# A nanobody against a Spiroplasma stress response protein

A lone tryptophan sat on one strand of the target, beside a patch of helical surface that mixed hydrophobic and charged side chains. That was the site on an Asp23/Gls24 family envelope stress response protein from Spiroplasma, shown here as what may be a single domain.

The target: MYITLEKNSLGDIQIEDQLIKKIIHKDIKSNIDETLNLDVRVVWEHETTLFINIVINIEDRNNFSIDQNKIINSTYELIKKTIGIQPKTVSVSFV

The starting nanobody: QVQLVESGGGLVQAGGSLRLSCAASRRTGYFVIDAWFRQAPGKEREFVAKIDNLDGTTTYGDSVKGRFTISRDNAEYLVYLQMDSLKPEDTAVYYCAALVLEFLGGKLRVNLYWGQGTQVTVSS

Modelled complex:
């Protein structure tokens, strides 16, 4: 049993970015809508400027409803409260 | 920086129980994993228990399964190790550890913090 984190098998993903994605994913599913199928994308410019994109996978377009602003505002608040930085942007995309 | 302090160690008879606590000096960053390790004299540090704070799962070393329980008090920022059915073989210095995601020095980092340790002695 170990406490260390392992690098993603793809080799290109920083462990810190994976953790931010998991924290955001858990927050949205736990506090907004557990049924959402979503991915989180994280990008850094110059290691200090953080961009977050929340990608929501739509299964049934005829029965779809979501409050984008709630997701965006919740994600800004979460990142500031937990790790102490303000993301430059938080956006939502649909696929 | 985070400082971890264990408490609750002591001398106990075999078959008895103890509850260890781990307190953080401040809660900056996201505590991803909280864990307990132990080290008996002349032995390497041994994994005891962990809780993954992202999904809530707990994991135990084989020598303590069914006897020890890790838990967390989110309101007080405390991590506990409940140790039941203690054996002389559980005698060790017990350390808490935390894996913390934090933004320090202008960079996002994952840092591992250790406590100073608390002695547990189980007499026959």
């Amino acid at each position: 049993m170990y406490i260390t984190l392992e690098k993603n098998s793809l080799g290109d993903i920083q462990i810190e970015d994976q953790l931010i994605k998991k924290i955001i994913h858990k927050d949205i599913k736990s506090n907004i809508d557990e049924t959402l199928n979503l991915d989180v994308r994280v990008v850094w410019e110059h290691e200090t400027t953080l961009f977050i994109n929340i990608v929501i996978n739509i299964e049934d377009r005829n029965n779809f409803s979501i409050d984008q602003n709630k997701i965006i505002n919740s994600t800004y608040e979460l990142i500031k409260k937990t790790i102490g930085i303000q993301p430059k942007t938080v956006s939502v995309s649909f696929v | 920086q985070v400082q971890l302090v264990e408490s609750g160690g002591g001398l106990v008879q075999a078959g008895g129980s103890l509850r260890l606590s781990c307190a953080a000096s401040r809660r900056t960053g996201y505590f991803v994993i909280d864990a307990w390790f132990r080290q008996a004299p002349g032995k390497e540090r041994e994994f005891v228990a962990k809780i993954d704070n992202l999904d809530g799962t707990t994991t135990y070393g084989d020598s303590v399964k069914g006897r020890f329980t890790i838990s967390r008090d989110n309101a007080e920022y405390l991590v506990y190790l409940q140790m039941d059915s203690l054996k002389p073989e559980d005698t060790a210095v017990y350390y808490c550890a935390a894996l913390v995601l934090e933004f320090l020095g202008g960079k996002l980092r994952v840092n591992l913090y250790w406590g100073q340790g608390t002695q547990v002695t189980v007499s026959s």

Every structure, and the direction of every change in binding, came from computation and was never checked by measurement. Numbering runs sequentially along each chain, without an antibody scheme.

In the starting model, the binder's CDR3 met that tryptophan, W44, while CDR1 and CDR2 lay against the helix carrying the target's L19, K22 and I23. Each variant was built on the incumbent, the best design so far, and compared with it.

## CDR3 around the target's tryptophan

We began with F103->L in CDR3, which came out behind in the prediction. Phenylalanine had touched the target's W44 and I85, whereas leucine kept only I85. The smaller side chain apparently could not span both.

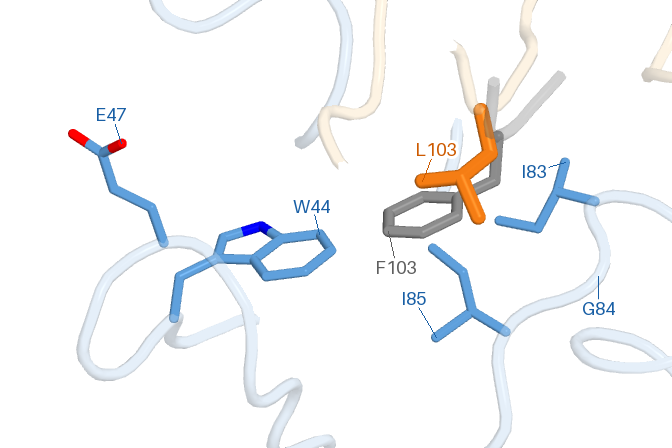
F103->L is shown near the target's W44 and I85, with the old side chain gray, the new one orange and target residues blue. These views use one predicted model apiece and draw its polar contacts as dashes; only those that persist from model to model count as bonds in the text.

F103->W and V110->R, both in CDR3, gave a predicted gain and made a new incumbent. Tryptophan kept the target's W44 and I85, added T48, I83 and G84, and formed a backbone hydrogen bond with I83. Where valine had simply rested against the target's E16, arginine made a salt bridge to it, also reaching L19 and hydrogen bonding to the L10 backbone. A broader ring and a complementary charge both made chemical sense, but this variant could not divide the credit.

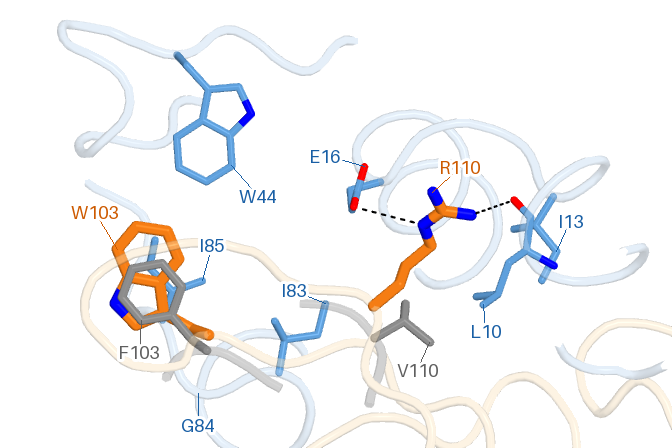
F103->W and V110->R appear with the target's L10, E16, W44 and I83.

With K50->Q in CDR2 and W103->V in CDR3, the modelled interface deteriorated sharply, and no reliable pose emerged. The lysine had only grazed the target's S9, so the loss of tryptophan's broad contact was the likelier cause, though it was not isolated.

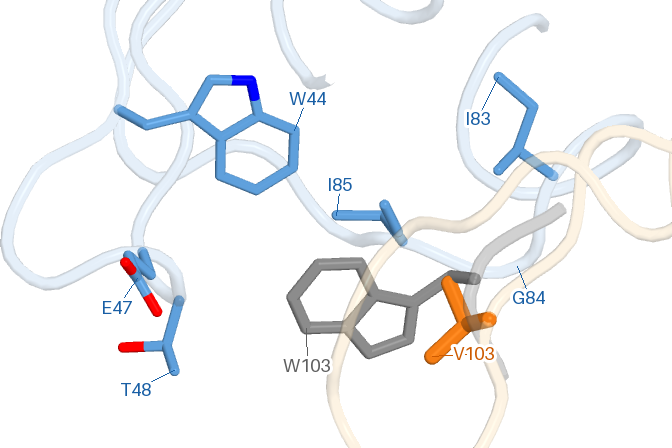
W103->V is shown among the target's W44, T48, I83 and I85.

## The helix face and the surrounding loops

L54->G in CDR2 produced a large predicted loss. Leucine had lain against the target's K22 and I23, and without it the binder could not be placed with confidence. Glycine offers no side chain for packing and loosens a loop, and either could have mattered.

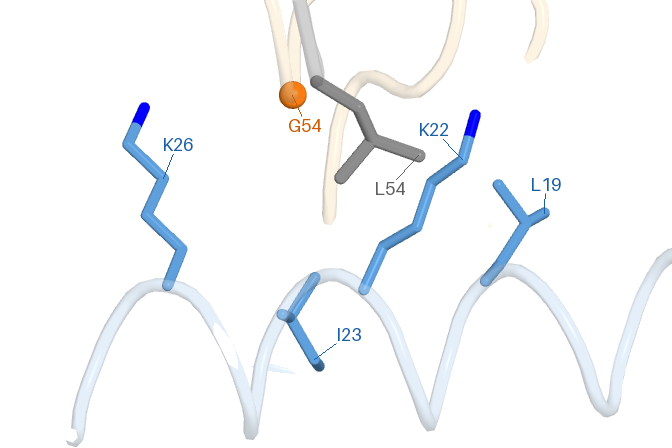
L54->G appears opposite the target's K22 and I23.

Next came G29->L, L54->F and L101->I, one swap in each CDR, and the predicted effect was strongly negative. The glycine had shared a backbone hydrogen bond with the target's T82, while the binder's L101 had nestled among the target's E16, L19 and I83. Three contact points changed shape at once, and no dependable pose showed which suffered.

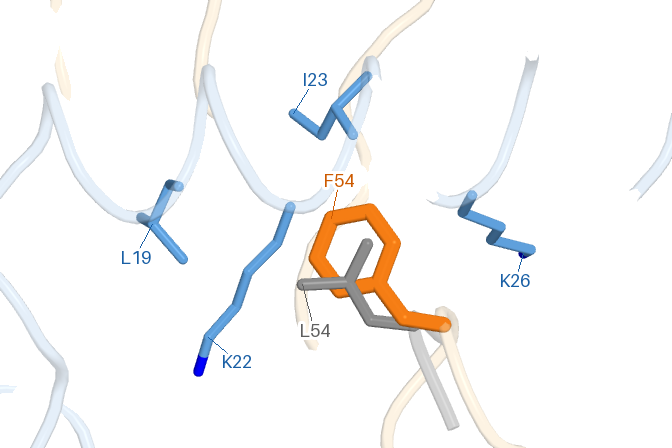
L54->F is laid onto the earlier design's pose, beside the target's K22 and I23.

Pairing L54->I in CDR2 with L99->T in CDR3 left the variant far behind in the prediction, its placement uncertain. Both swaps introduced branching next to the backbone, one against the target's helix and the other at a position that by now only brushed the target's L10. The contacts could not separate them.

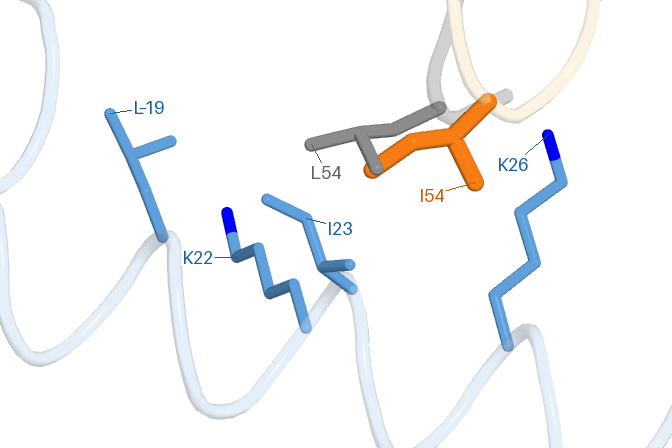
L54->I is overlaid on the earlier pose, with the target's L19, K22, I23 and K26.

The CDR3 swaps G106->Y and L112->N were expected to reduce affinity greatly. The glycine had made only glancing contact with the target's T48, as had the leucine with L5 and E6. Such light contacts did not explain why no clear pose remained; perhaps the loop's own shape was disturbed.

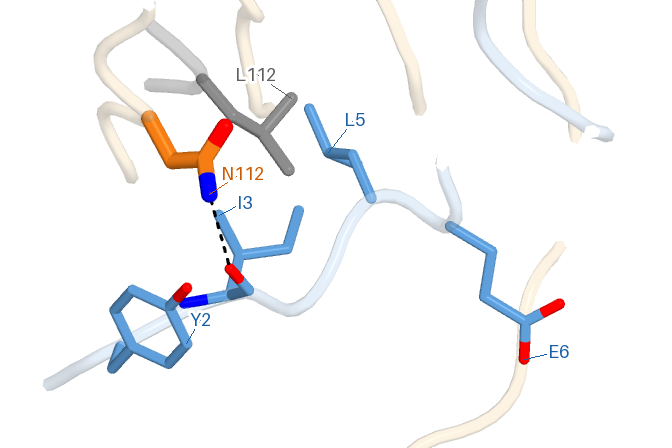
L112->N is shown near the target's I3, L5 and E6.

On its own, L54->I improved the modelled interface and entered the incumbent. Isoleucine touched the same target residues, K22 and I23, while the binder's N53 lost a backbone hydrogen bond to the target's K26. The contacts thus left the gain unexplained, although a snugger fit was possible. The earlier paired loss now pointed toward L99->T, or toward the combination.

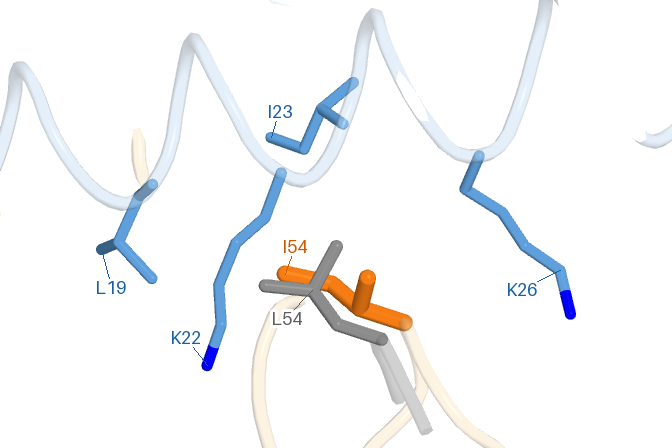
L54->I appears against the target's K22 and I23, with K26 nearby.

## CDR1 and the body of CDR3

A35->S in CDR1 brought a large predicted loss. Alanine had no steady contact with the target, yet adding a hydroxyl left the pose unresolved. Any explanation was presumably indirect, such as altered packing within the nanobody.

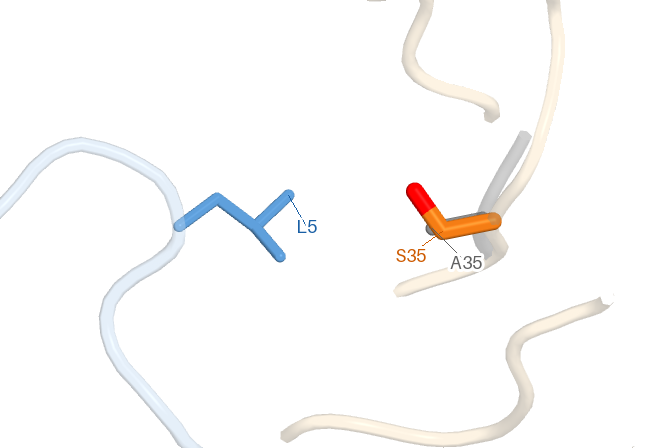
A35->S is superimposed on the earlier pose, with the target's L5.

Changing CDR3 with L99->Y, L101->I and W103->S had a strongly negative predicted effect and gave no trustworthy pose. Serine could hardly cover the surface that tryptophan had spanned, from the target's W44 to I85. Still, added bulk near the target's L5 or altered branching near L19 might also have contributed.

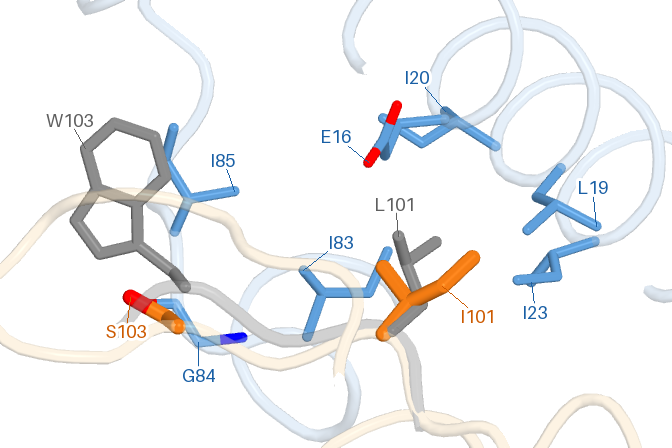
W103->S and L101->I are laid onto the earlier pose, near the target's E16, L19, I83 and I85.

D34->T in CDR1 came out about level in the prediction, so the incumbent stayed. Neither side chain made steady contact with the target. The pose shifted, giving the binder's D52 and D55 salt bridges to the target's K22 and bringing its I54 against the target's K26. Exposed salt bridges often gain little over contact with water, which may be why these brought no advantage.

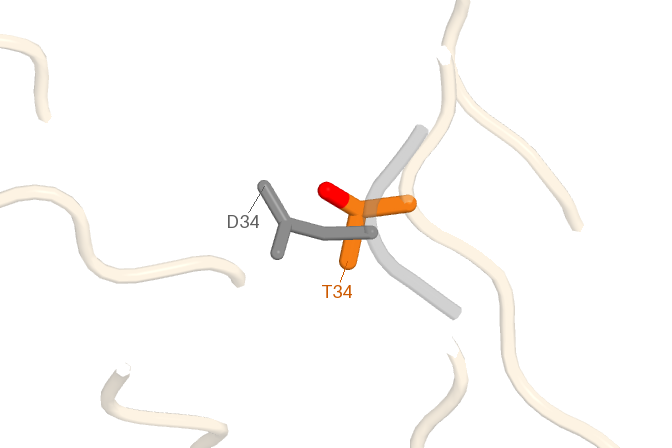
D34->T is shown with no target residue close enough to draw.

The CDR3 reversion R110->V was expected to reduce affinity. In this incumbent, arginine had formed salt bridges with the target's D12 and E16 and leaned on I15 and L19. Valine touched the target's K7 and E16 but had no charge to offer. The pose moved, and despite new contacts elsewhere, the binder's W103 lost its backbone bond to the target's I83. This isolated a contribution from arginine, plausibly through both charge and reach.

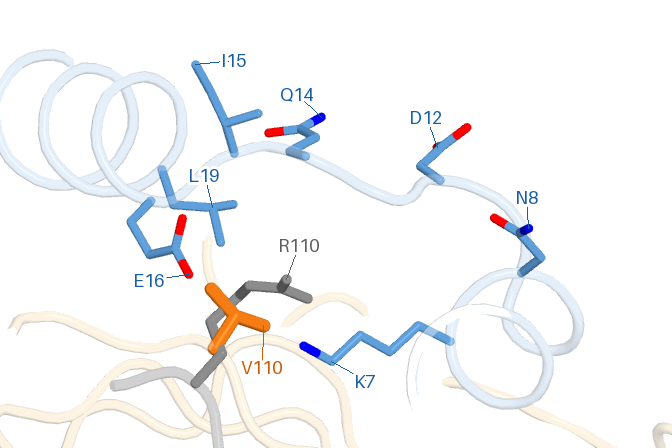
R110->V appears with the target's K7, D12, E16 and L19.

## The hydrophobic surface from L19 to I83 of the target

Y30->F and V32->N in CDR1, together with I54->Q in CDR2, fell far behind in the prediction. The original residues had covered the target's L19, K22, I23 and T82, and the variant had no convincing pose. Two polar amides probably suited this largely greasy surface poorly, though the missing tyrosine hydroxyl could not be excluded.

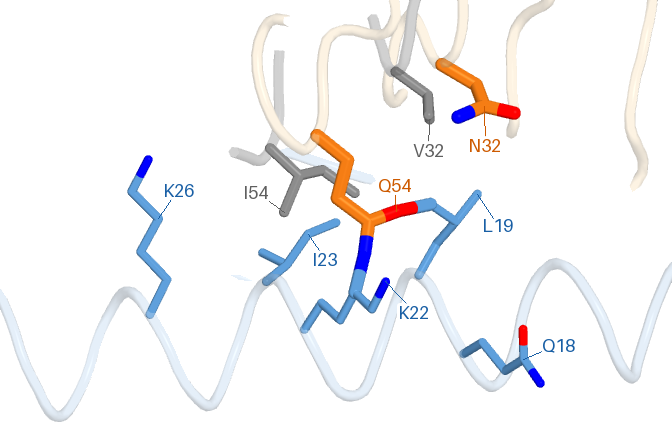
I54->Q and V32->N are shown along the target's L19, K22 and I23.

The modelled interface deteriorated severely with L101->Y and L112->I in CDR3, leaving the binder's position in doubt. Tyrosine may have been too large for leucine's place among the target's E16, L19 and I83. The second swap, at a faint contact with the target's L5 and E6, was not tested separately.

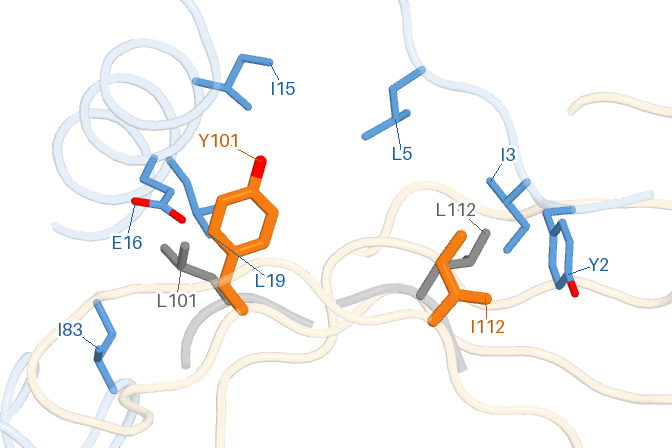
L101->Y and L112->I appear with the target's L5, E16, L19 and I83.

Combining the CDR2 reversion I54->L with L108->F in CDR3 gave a large predicted loss and no secure pose. Leucine had already been workable at position 54, so suspicion fell on position 108, where leucine had fitted against the target's E16, I20 and W44.

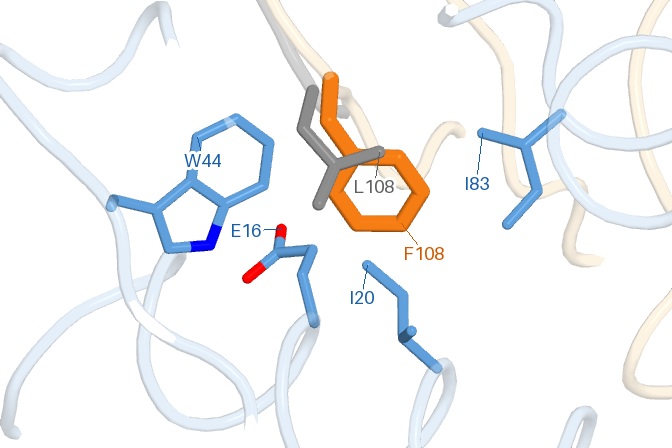
L108->F is overlaid on the earlier pose, among the target's E16, I20 and W44.

For G29->P and Y30->L in CDR1, the predicted effect was heavily negative, and the pose was undetermined. Proline restricts the backbone and lacks an amide hydrogen, which could have disrupted glycine's bond to the target's T82. Leucine also removed the ring that had rested on the target's I23 and T82.

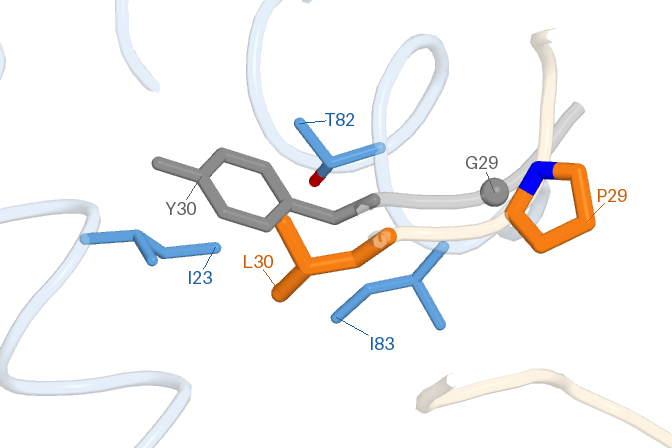
Y30->L and G29->P are shown beside the target's I23, T82 and I83.

L108->F alone came out far behind in the prediction. This one CDR3 swap was enough to leave the binder without a reliable placement. The space by the target's I20 and W44 seemingly accepted leucine but not a larger, rigid ring, even though an aromatic residue suited the binder's position 103.

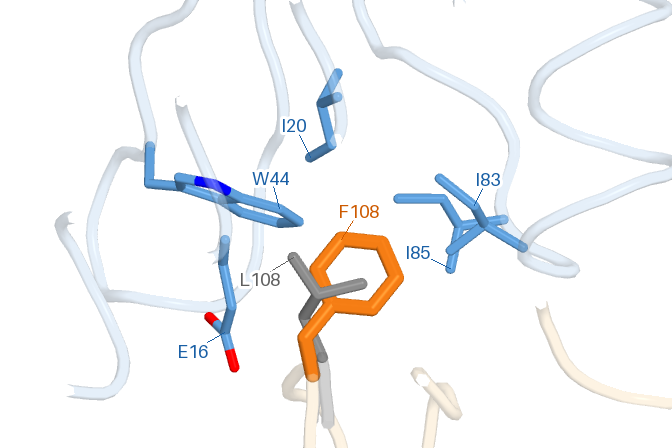
L108->F appears with the target's E16, I20, W44 and I85.

## The target's N-terminal strand and the CDR1 edge

I33->T and A35->S in CDR1, with L99->E in CDR3, yielded a predicted gain, and all three passed into the incumbent. Threonine gave up isoleucine's contact with the target's L5, while glutamate settled against that residue, which leucine had only skimmed. Serine made no steady contact.

The pose shifted as well. The binder's Q1 met the target's Y2, its I54 reached the target's K26, and its R110 formed a backbone hydrogen bond with the target's L5. In exchange, the binder's L108 and R110 released the target's I20 and L19, respectively. The benefit may have come from this rearrangement, but no single swap could claim it. A35->S had been strongly unfavorable alone, so its effect evidently depended on context.

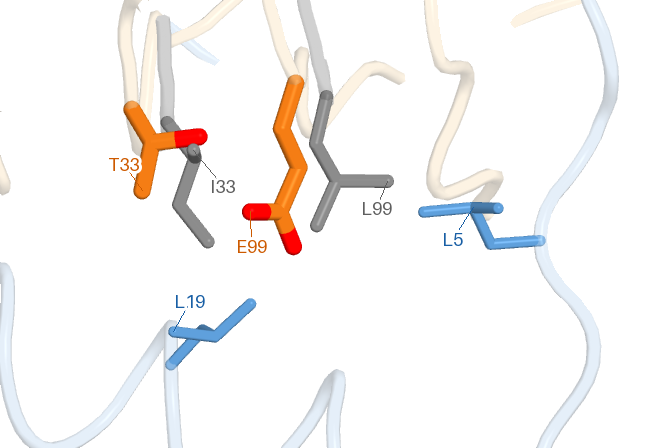
L99->E and I33->T are shown with the target's L5 and L19.

Y30->R in CDR1 was expected to reduce affinity substantially, and no credible pose was found. Tyrosine had lain across the target's I23 and T82, where a flexible, charged side chain was probably a poor substitute for a flat ring.

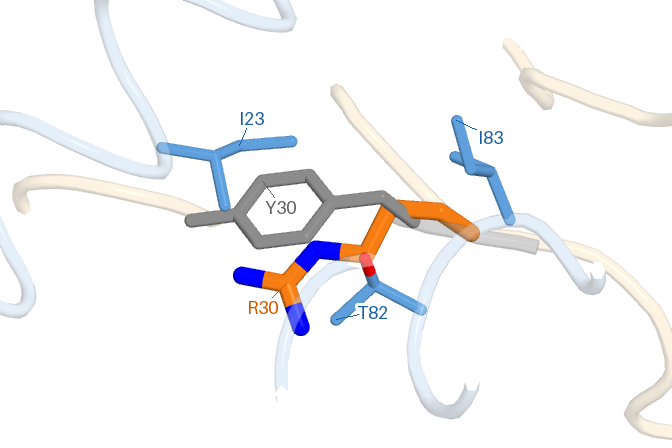
Y30->R appears next to the target's I23, T82 and I83.

## The whole interface

The best design carried I33->T, A35->S, L54->I, L99->E, F103->W and V110->R. It came out far ahead of the start in the prediction, with a confidently modelled interface.

Its sequence: QVQLVESGGGLVQAGGSLRLSCAASRRTGYFVTDSWFRQAPGKEREFVAKIDNIDGTTTYGDSVKGRFTISRDNAEYLVYLQMDSLKPEDTAVYYCAAEVLEWLGGKLRRNLYWGQGTQVTVSS

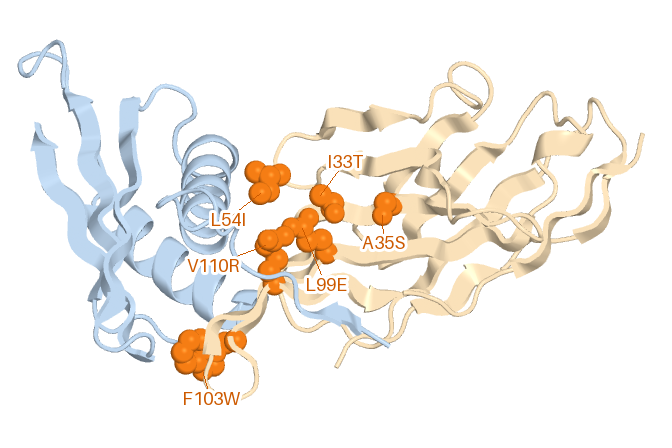
The whole final complex shows the target in pale blue and the binder in pale orange, with side chains that differ from the start as orange spheres.

So what did this target want? The predictions favored a broad aromatic residue at binder position 103, with tryptophan spanning the target's W44 and I83 to I85, and a long, positive arginine at 110 facing the target's E16. They favored aliphatic side chains nearby: isoleucine at 54, leucine at 108 and, on the weaker evidence of combined swaps, leucine at 101 and valine at 32. The binder's Y30 covered the target's I23 and T82, with the neighboring glycine supplying a backbone bond. Further backbone bonds joined the binder's R110, L112 and W114 to the target's L5, I3 and M1.

The predictions argued against shrinking position 103, and against glycine at 54, phenylalanine at 108, valine at 110 or arginine at 30. They supported the swaps at 33, 35 and 99 only as a set.